The target was Late endosomal/lysosomal adaptor and MAPK and MTOR activator 5, from Obtectomera.

Target sequence: MEKDLDKVVDEIMATPQINGCIVADHQGLCLAAKGTAHVDSAGIIVALSEQACKIQPNLKPPTICLETDKKLCLVQRHGTITGAIFKLKP

Starting minibinder: NAAAALALSRLRIRFYPGNREIDAFMRLLSTGLADPPLFSEPYEPDPEANREYEAEDPERREEIKRDIRRLLARSPHLLAFDADDPEIRRLLQ

Structure prediction before any mutation:
């Protein structure tokens, strides 16, 4: 499990324009964090996904995009796991 | 605090119809590299669901975005992802 998660995290970090990623469980425990992602953000990405699901609770969780002029943070929940990536805008 | 307020003022919140990189990340997490108890089923993006989220009642959608902004105001580490901005960086010192 830990080794496989490290592989997935390393693969996304090798992607152009990606400078951070984080994975959290449904209780807000950080399972992995790399680059510009801070471990203390695990709880907030879960909380954000929970708020976004309230728009249409009977649909699959939405993709949340937090956007500034130069950067994006993309948050996605699936099952009991929430993932987020941090990337530069093209 | 001033840094959080500035970061929030520059932030847009969107419910996207999909993104190639986050979808690939979630797919990898769910299909071949994680224990089945951690993921009950493979991740597949749902562009129709994202479109439905954008079509929802604008007042309800904006209410949810306000709730998200409140959470972000209490969580400065996530807001710091734009710390390369000189004004935000100065305020975070």
């Amino acid at each position: 499990m830990e080794k496989d998660l490290d592989k997935v995290v390393d693969e996304i970090m090798a992607t152009p324009q990606i400078n951070g990623c984080i994975v959290a469980d449904h209780q807000g425990l950080c399972l992995a964090a790399k680059g510009t992602a801070h471990v203390d953000s695990a709880g907030i990405i879960v909380a954000l996904s929970e708020q976004a699901c309230k728009i249409q609770p009977n649909l699959k969780p939405p993709t949340i995009c937090l956007e500034t002029d130069k950067k994006l943070c993309l948050v996605q929940r699936h099952g009991t796991i929430t993932g987020a990536i941090f990337k530069l805008k093209p | 605090n001033a840094a959080a307020a500035l970061a929030l003022s520059r932030l847009r919140i969107r419910f996207y119809p999909g993104n190639r990189e986050i979808d690939a990340f979630m797919r990898l997490l769910s299909t071949g590299l994680a224990d089945p108890p951690l993921f009950s089923e493979p991740y597949e993006p749902d562009p129709e669901a994202n479109r439905e989220y954008e079509a929802e009642d604008p007042e309800r959608r904006e209410e949810i975005k306000r709730d998200i902004r409140r959470l972000l105001a209490r969580s400065p580490h996530l807001l710091a992802f734009d710390a390369d901005d000189p004004e935000i960086r100065r305020l975070l010192q």

All structures and binding effects here were predicted from computer models, with nothing measured.

The first step gave the binder lysine in place of Leu11, leucine in place of Ile22 and tyrosine in place of Leu33. On the target, Leu11 had touched Leu66 and Glu67, and Ile22 had touched Leu74, Gln76, Ala84 and Ile85; Leu33 had no regular partner. Versus the start, this variant was probably the weaker binder, so the start remained the template, the best design so far. Lys11 only grazed the target and Leu22 lost its Ala84 contact, suggesting looser packing.

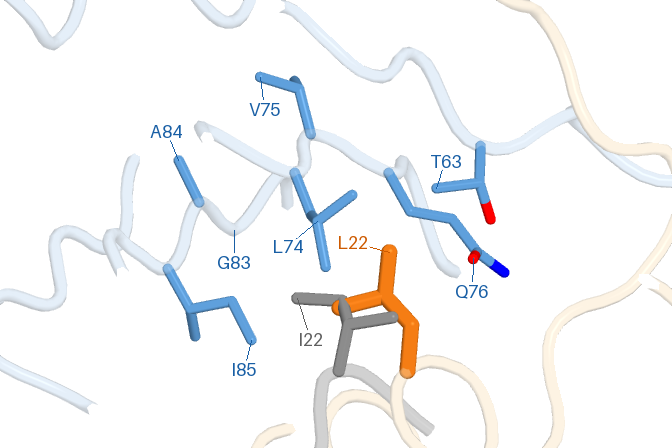
Leucine (orange) in place of Ile22 (gray), with target residues including Leu74, Gln76, Ala84 and Ile85 (blue). In every panel, a dashed line is a polar contact in that particular model; only those that persist from model to model count as bonds in the text.

Next came phenylalanine in place of Leu33 and arginine in place of Leu38, neither leucine having a lasting target contact. The variant seemed, by prediction, to bind about as strongly as the template, which was kept. Phe33 reached the target's Val8, apparently to little benefit, while Arg38 found no partner.

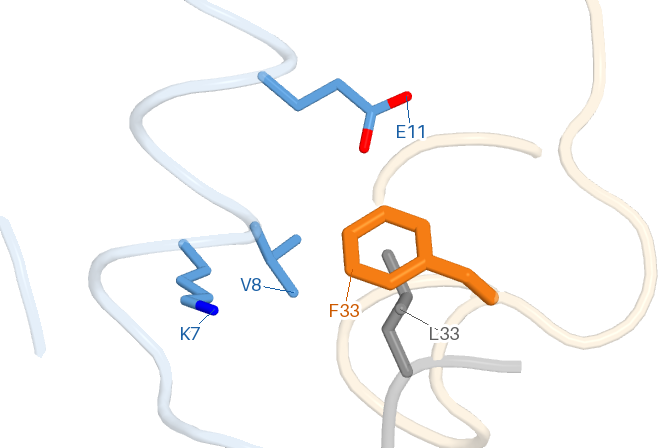
Phenylalanine in place of Leu33 near target Lys7, Val8 and Glu11, with the old binder overlaid on the new pose.

The third step put tyrosine in place of both Ile13, a strand residue resting on the target's Leu66, and Phe39, which brushed its His78. Together they lowered predicted affinity and were dropped. Tyr13 still met Leu66, and Tyr39 skimmed the target's Thr15. The contacts offered no clear explanation.

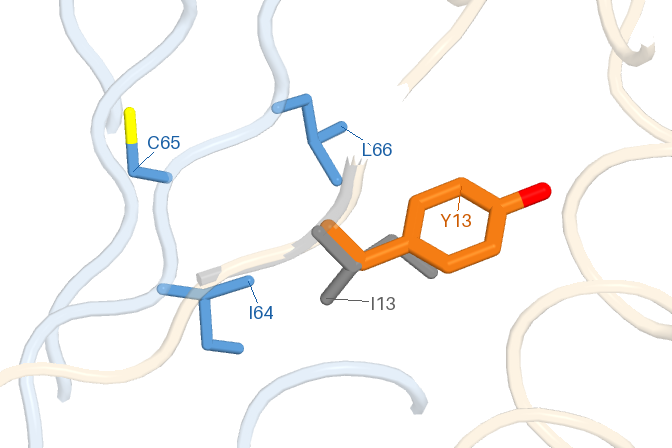
Tyrosine in place of Ile13, beside target Ile64, Cys65 and Leu66.

Step four placed tyrosine at the binder's Asn19, a loop residue just within reach of the target's Leu74. This mutant was expected to bind more avidly than the template, and replaced it. Tyr19 lay against the target's Thr63, Leu72 and Leu74. Its broad ring probably covered this largely hydrophobic strand surface better than a small, polar asparagine could.

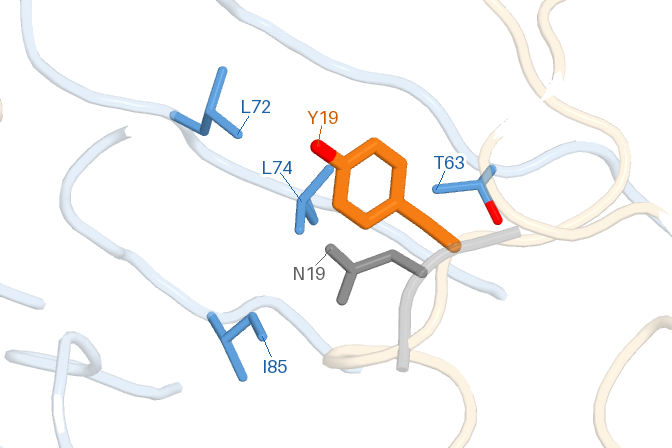
Tyrosine in place of Asn19, with target Thr63, Leu72, Leu74 and Ile85.

The binder then received arginine in place of that Tyr19, and glycine in place of Leu33, which now rested on the target's Asp4 and Leu5. What followed for predicted binding was impairment, so the template stood. Arg19 kept the target's Thr63 and Leu74 but not Leu72, and Gly33 made only faint contacts. Losing the ring was a plausible cause, though not one tested alone.

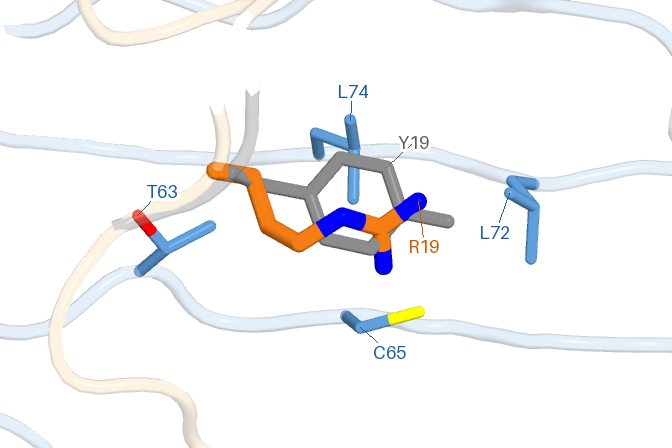
Arginine in place of Tyr19, with target Thr63, Cys65, Leu72 and Leu74.

Step six tried arginine in place of Ile22, which sat on the target's strands around Leu74 and Ile85, and serine in place of Leu38, now against its Ile81. The computed consequence for complex formation was a loss, and neither was kept. Both new residues lacked steady contacts. A long, charged arginine may have been hard to accommodate on that mostly nonpolar patch.

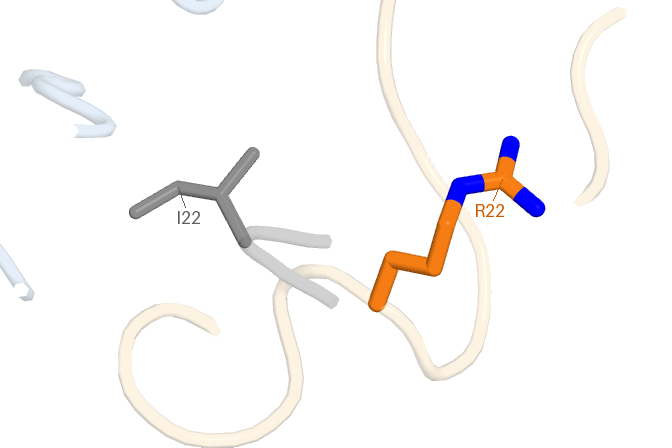
Arginine in place of Ile22, with the old binder overlaid on the new pose and no target residue near enough to draw.

Step seven combined tyrosine in place of Ile22, leucine in place of Tyr43 and asparagine in place of Glu56. Ile22 occupied the same patch, Tyr43 hydrogen-bonded to the target's Lys60 and Gln76, and Glu56 grazed its Gln56. Versus the template, the modelled variant was probably the weaker binder, and was discarded. Tyr22 bonded to the target's backbone at Gln76 and Gly83, and Asn56 leaned on Gln56. Leu43 moved to the target's Leu74 and Lys87, giving up hydrogen bonds that may have mattered.

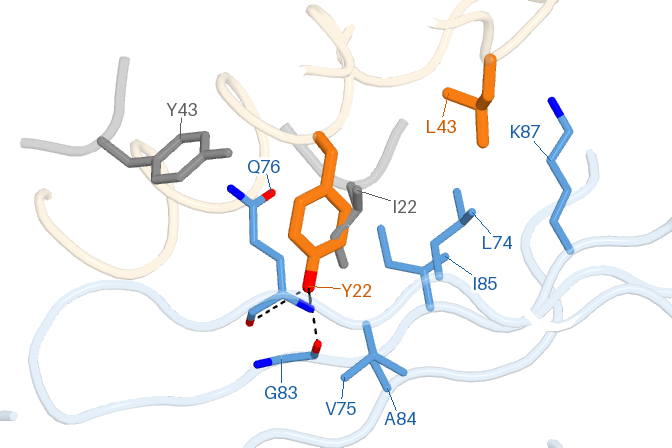
Tyrosine in place of Ile22 and leucine in place of Tyr43, near target Leu74, Gln76, Gly83 and Lys87.

Tryptophan in place of Phe81 came next. The phenylalanine had nestled among the target's Leu66, Thr68, Lys71, Leu72, Cys73 and Phe86. In the prediction, the variant seemed to bind about as strongly as the template, which stayed. Trp81 kept those contacts except Leu66, along with a backbone hydrogen bond to Lys71, so a larger ring apparently had little to add.

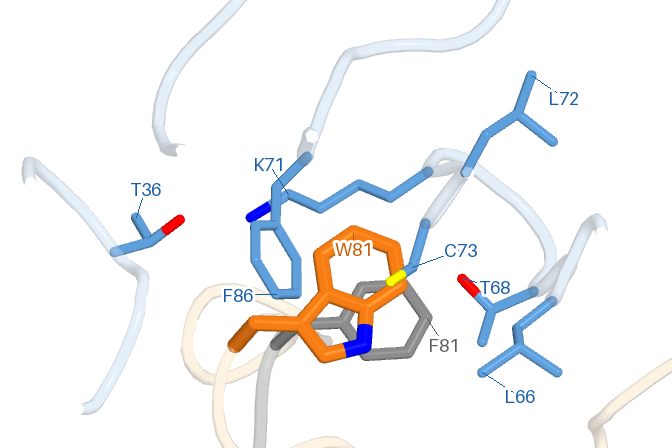
Tryptophan in place of Phe81, among target Leu66, Thr68, Lys71, Cys73 and Phe86.

Step nine put leucine in place of Ile64, which touched the target's Gln51, Lys54 and Ile55, and serine in place of Leu71, which touched its Ala47 and Leu48. The pair left predicted affinity essentially unchanged and was not adopted. Along this target helix, Leu64 exchanged Lys54 for Ala52, while Ser71 hydrogen-bonded to Gln51, perhaps offsetting the lost packing.

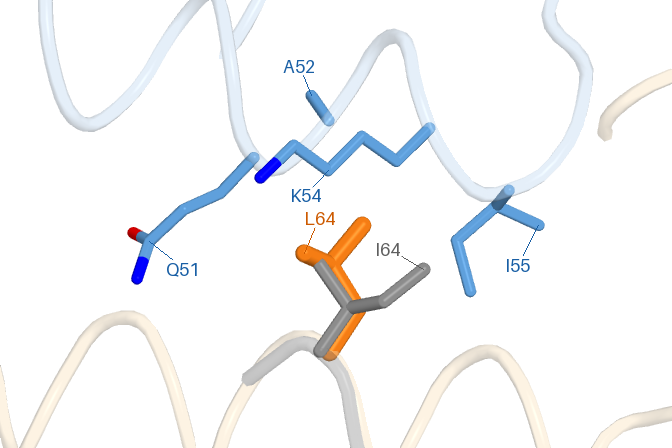
Leucine in place of Ile64, with target Gln51, Ala52, Lys54 and Ile55.

Step ten brought arginine in place of Gly32, asparagine in place of Pro36 and alanine in place of Asp82. Gly32 had skimmed the target's Lys3 and Val8, Pro36 had no stable partner, and Asp82 had rested on the target's Thr68. The mutant was expected to bind more avidly, and became the template.

Arg32 lay on the target's Val8 and formed a salt bridge with its Glu11. Asn36 met the target's Met1, while Ala82 scarcely reached Thr68. Arginine's hydrocarbon stem and charged tip plausibly suited that helix, though the credit belonged to the three changes jointly.

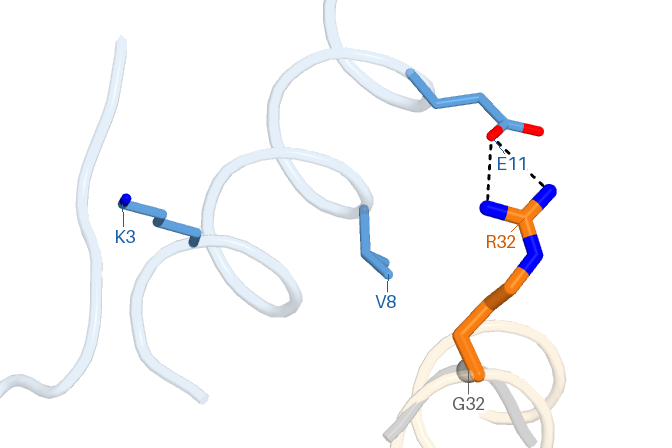
Arginine in place of Gly32, with target Lys3, Val8 and Glu11.

The binder next took glycine in place of Leu33, serine in place of Glu56 and leucine in place of Arg60. On the target, Leu33 had covered Asp4 and Leu5, Glu56 had brushed Gln56, and Arg60 had bonded to the Lys54 backbone. What followed was no clear net effect on predicted binding, and the template stayed. Gly33 lost contact and Ser56 remained peripheral, but Leu60 settled on the target's Ile55, possibly compensating.

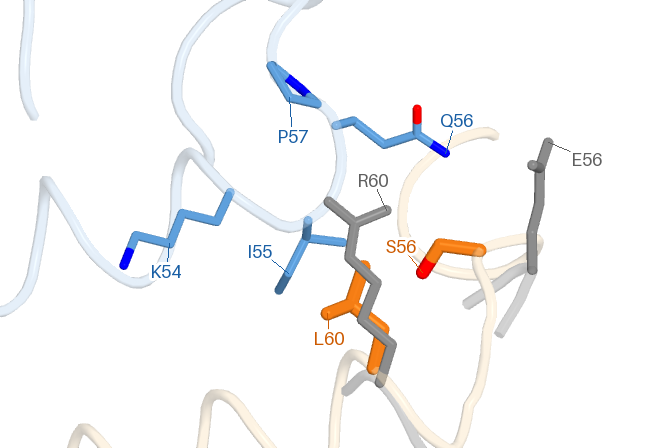
Leucine in place of Arg60 and serine in place of Glu56, near target Lys54, Ile55 and Gln56.

Step twelve was glutamine in place of Glu41, which lay against the target's His78 and made a backbone hydrogen bond to it. The computed consequence was no real difference, so glutamate stayed. Gln41 preserved both interactions, suggesting that neither needed the negative charge.

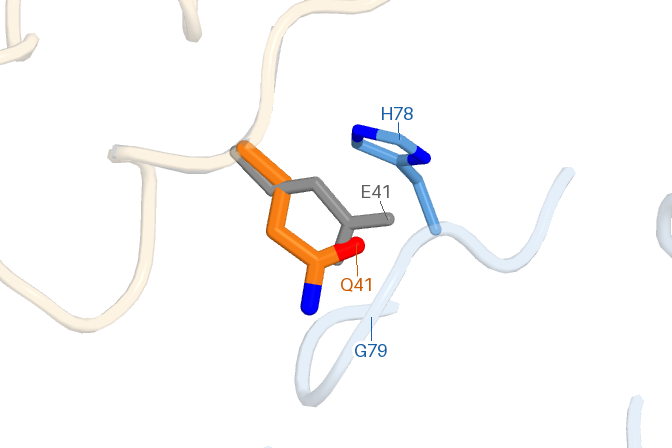
Glutamine in place of Glu41, beside target His78 and Gly79.

Then came glycine in place of Ile22, still on its patch around the target's Leu74 and Ile85, and alanine in place of Leu38, which grazed the target's Leu31, Thr80 and Ile81. Versus the template, this was probably an equally good binder in the model, and it was not adopted. Both small residues made only glancing contacts. Ile22's packing thus looked dispensable here; any harm from its earlier replacements may have come from poor fit.

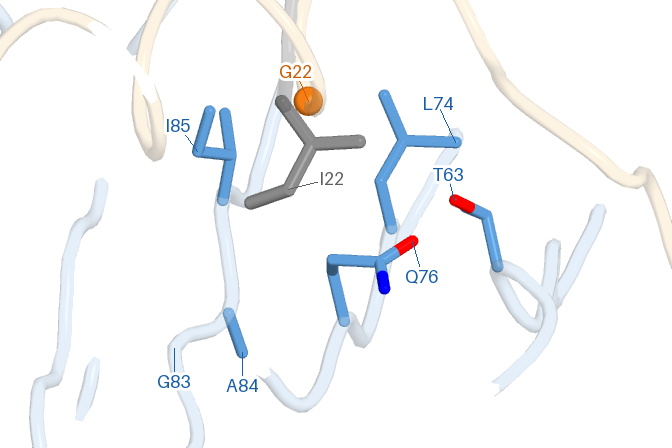
Glycine in place of Ile22, with target Leu74, Gln76, Ala84 and Ile85.

Step fourteen used isoleucine in place of Glu21, histidine in place of Met26 and serine in place of Glu41. On the target, Glu21 had touched Lys87, Met26 had touched Gln76 and Ile81, and Glu41 had held His78. The variant seemed, by prediction, to bind less strongly than the template, and was set aside. The binder shifted, with Ile21 meeting the target's Thr63 and both His26 and Ser41 disengaged. Losing these neighboring footholds may have loosened the fit.

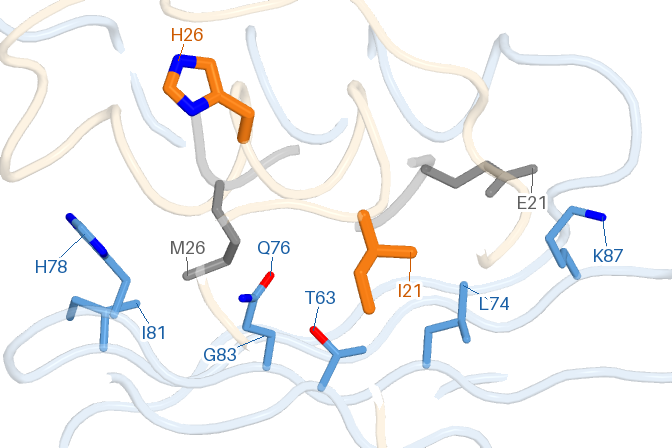
Histidine in place of Met26 and isoleucine in place of Glu21, near target Thr63, Gln76, Ile81 and Lys87.

Step fifteen put asparagine in place of Ala55, which had no steady partner, and arginine in place of Asp67, which just reached the target's Gln51. The pair raised predicted affinity and entered the template. Asn55 only brushed the target's Gln56, whereas Arg67 lay along Gln51 and hydrogen-bonded to it. That longer reach may have outweighed repulsion from the target's nearby Lys54, although neither change was tried alone.

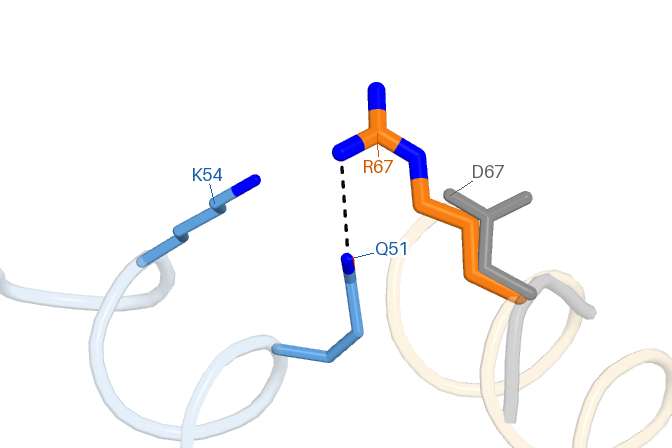
Arginine in place of Asp67, with target Gln51 and Lys54.

Next were arginine in place of Phe15, glutamine in place of Ile64 and asparagine in place of His77. Phe15 had pressed against the target's Ala52, Ile55 and Ile64; the binder's own Ile64 had touched target Gln51 and Ile55, and His77 had touched target His38. The mutant was expected to bind far less avidly than the template, and was dropped.

Asn77 kept its contact and Gln64 stayed on the target helix, but Arg15 barely engaged, and the binder's Arg67 lost its hydrogen bond. Bringing charged and polar groups into a hydrophobic cluster was the likely problem.

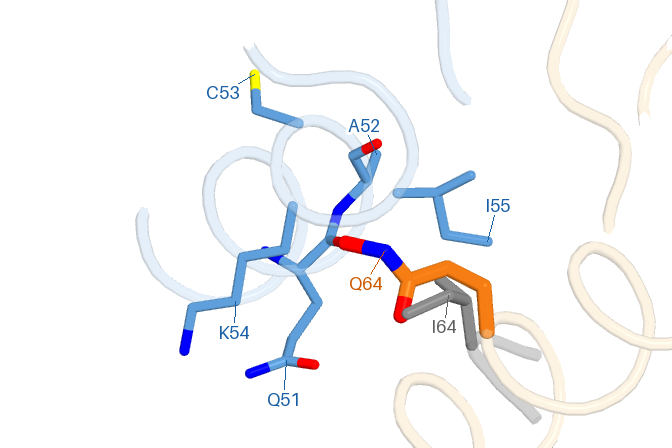
Glutamine in place of the binder's Ile64, with target Gln51, Ala52 and Ile55.

The binder was then given glutamate in place of Asp84, which hydrogen-bonded to the target's loop from Thr68 to Lys70 and formed a salt bridge with its Lys71. What followed for predicted binding was little net effect, so aspartate stayed. The longer Glu84 kept the hydrogen bonds and swapped the salt bridge for wider packing, apparently an even trade.

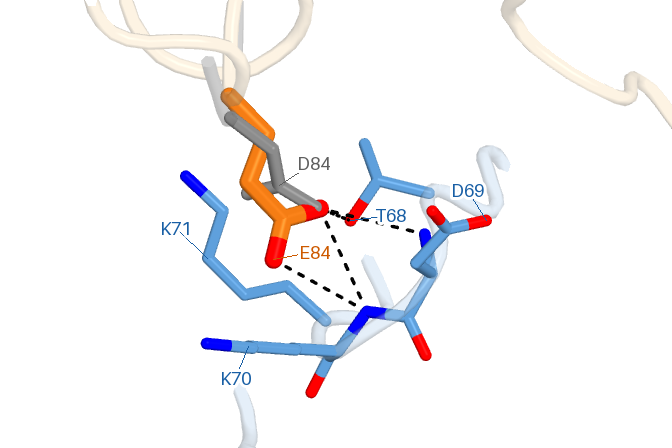
Glutamate in place of Asp84, with target Thr68, Asp69, Lys70 and Lys71.

Step eighteen tried phenylalanine in place of Tyr16, tryptophan in place of Arg32 and serine in place of Leu33. On the target, Tyr16 had paired backbones with Thr63 and touched Cys65, Arg32 had held Val8 and Glu11, and Leu33 had covered Asp4 and Leu5. The computed consequence for complex formation was a loss. Phe16 kept only Cys65, Ser33 disengaged, and Trp32 turned to the target's Asp4, Leu5, Leu31 and Ile81. That packing perhaps could not repay the lost salt bridge and backbone bond.

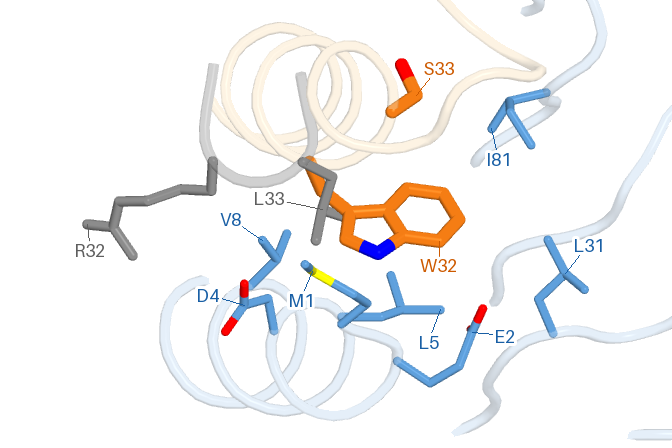
Tryptophan in place of Arg32 and serine in place of Leu33, near target Asp4, Leu5, Val8, Leu31 and Ile81.

The best design overall was therefore the template from step fifteen, carrying Tyr19, Arg32, Asn36, Asn55, Arg67 and Ala82. It was predicted to bind far better than the start, with a confidently modelled interface.

Final sequence: NAAAALALSRLRIRFYPGYREIDAFMRLLSTRLADNPLFSEPYEPDPEANREYENEDPERREEIKRRIRRLLARSPHLLAFAADDPEIRRLLQ

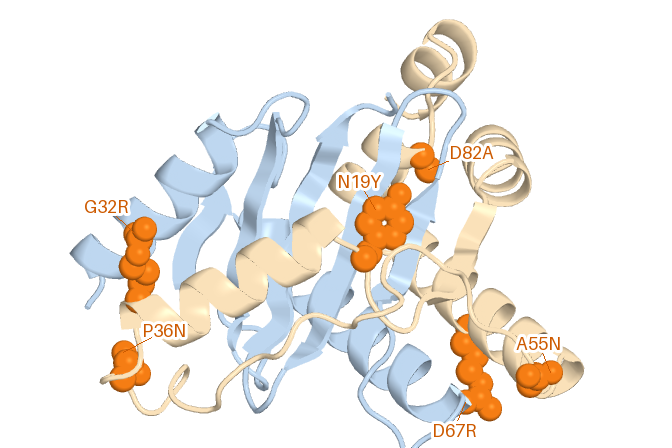
The final complex, with the target pale blue, the binder pale orange and side chains that differ from the start as orange spheres.

The predictions favored a binder that paired its strand, through residues 12, 14 and 16, with the target's Glu67, Cys65 and Thr63, and surrounded that pairing with hydrophobic packing. Phe15 met the target's Ala52 and Ile55, Phe25 and Leu29 (neither varied) met its Val8 and Val23, and an aromatic ring at 81 met its Cys73 and Phe86. The clearest single preference was tyrosine at 19, over the target's Thr63 and Leu74. Arginines at 32 and 67, reaching the target's Glu11 and Gln51, were favored as parts of combined changes.

The models tolerated glycine at binder positions 22 and 33, and conservative swaps at 41, 81 and 84. They disfavored combinations that put arginine, tyrosine or even leucine at 22, stripped the contacts at 26 and 41, or replaced Tyr19, Arg32 or Tyr43. Their strongest warning was against the combination that brought charge and polarity into the hydrophobic cluster around the target's Ile55.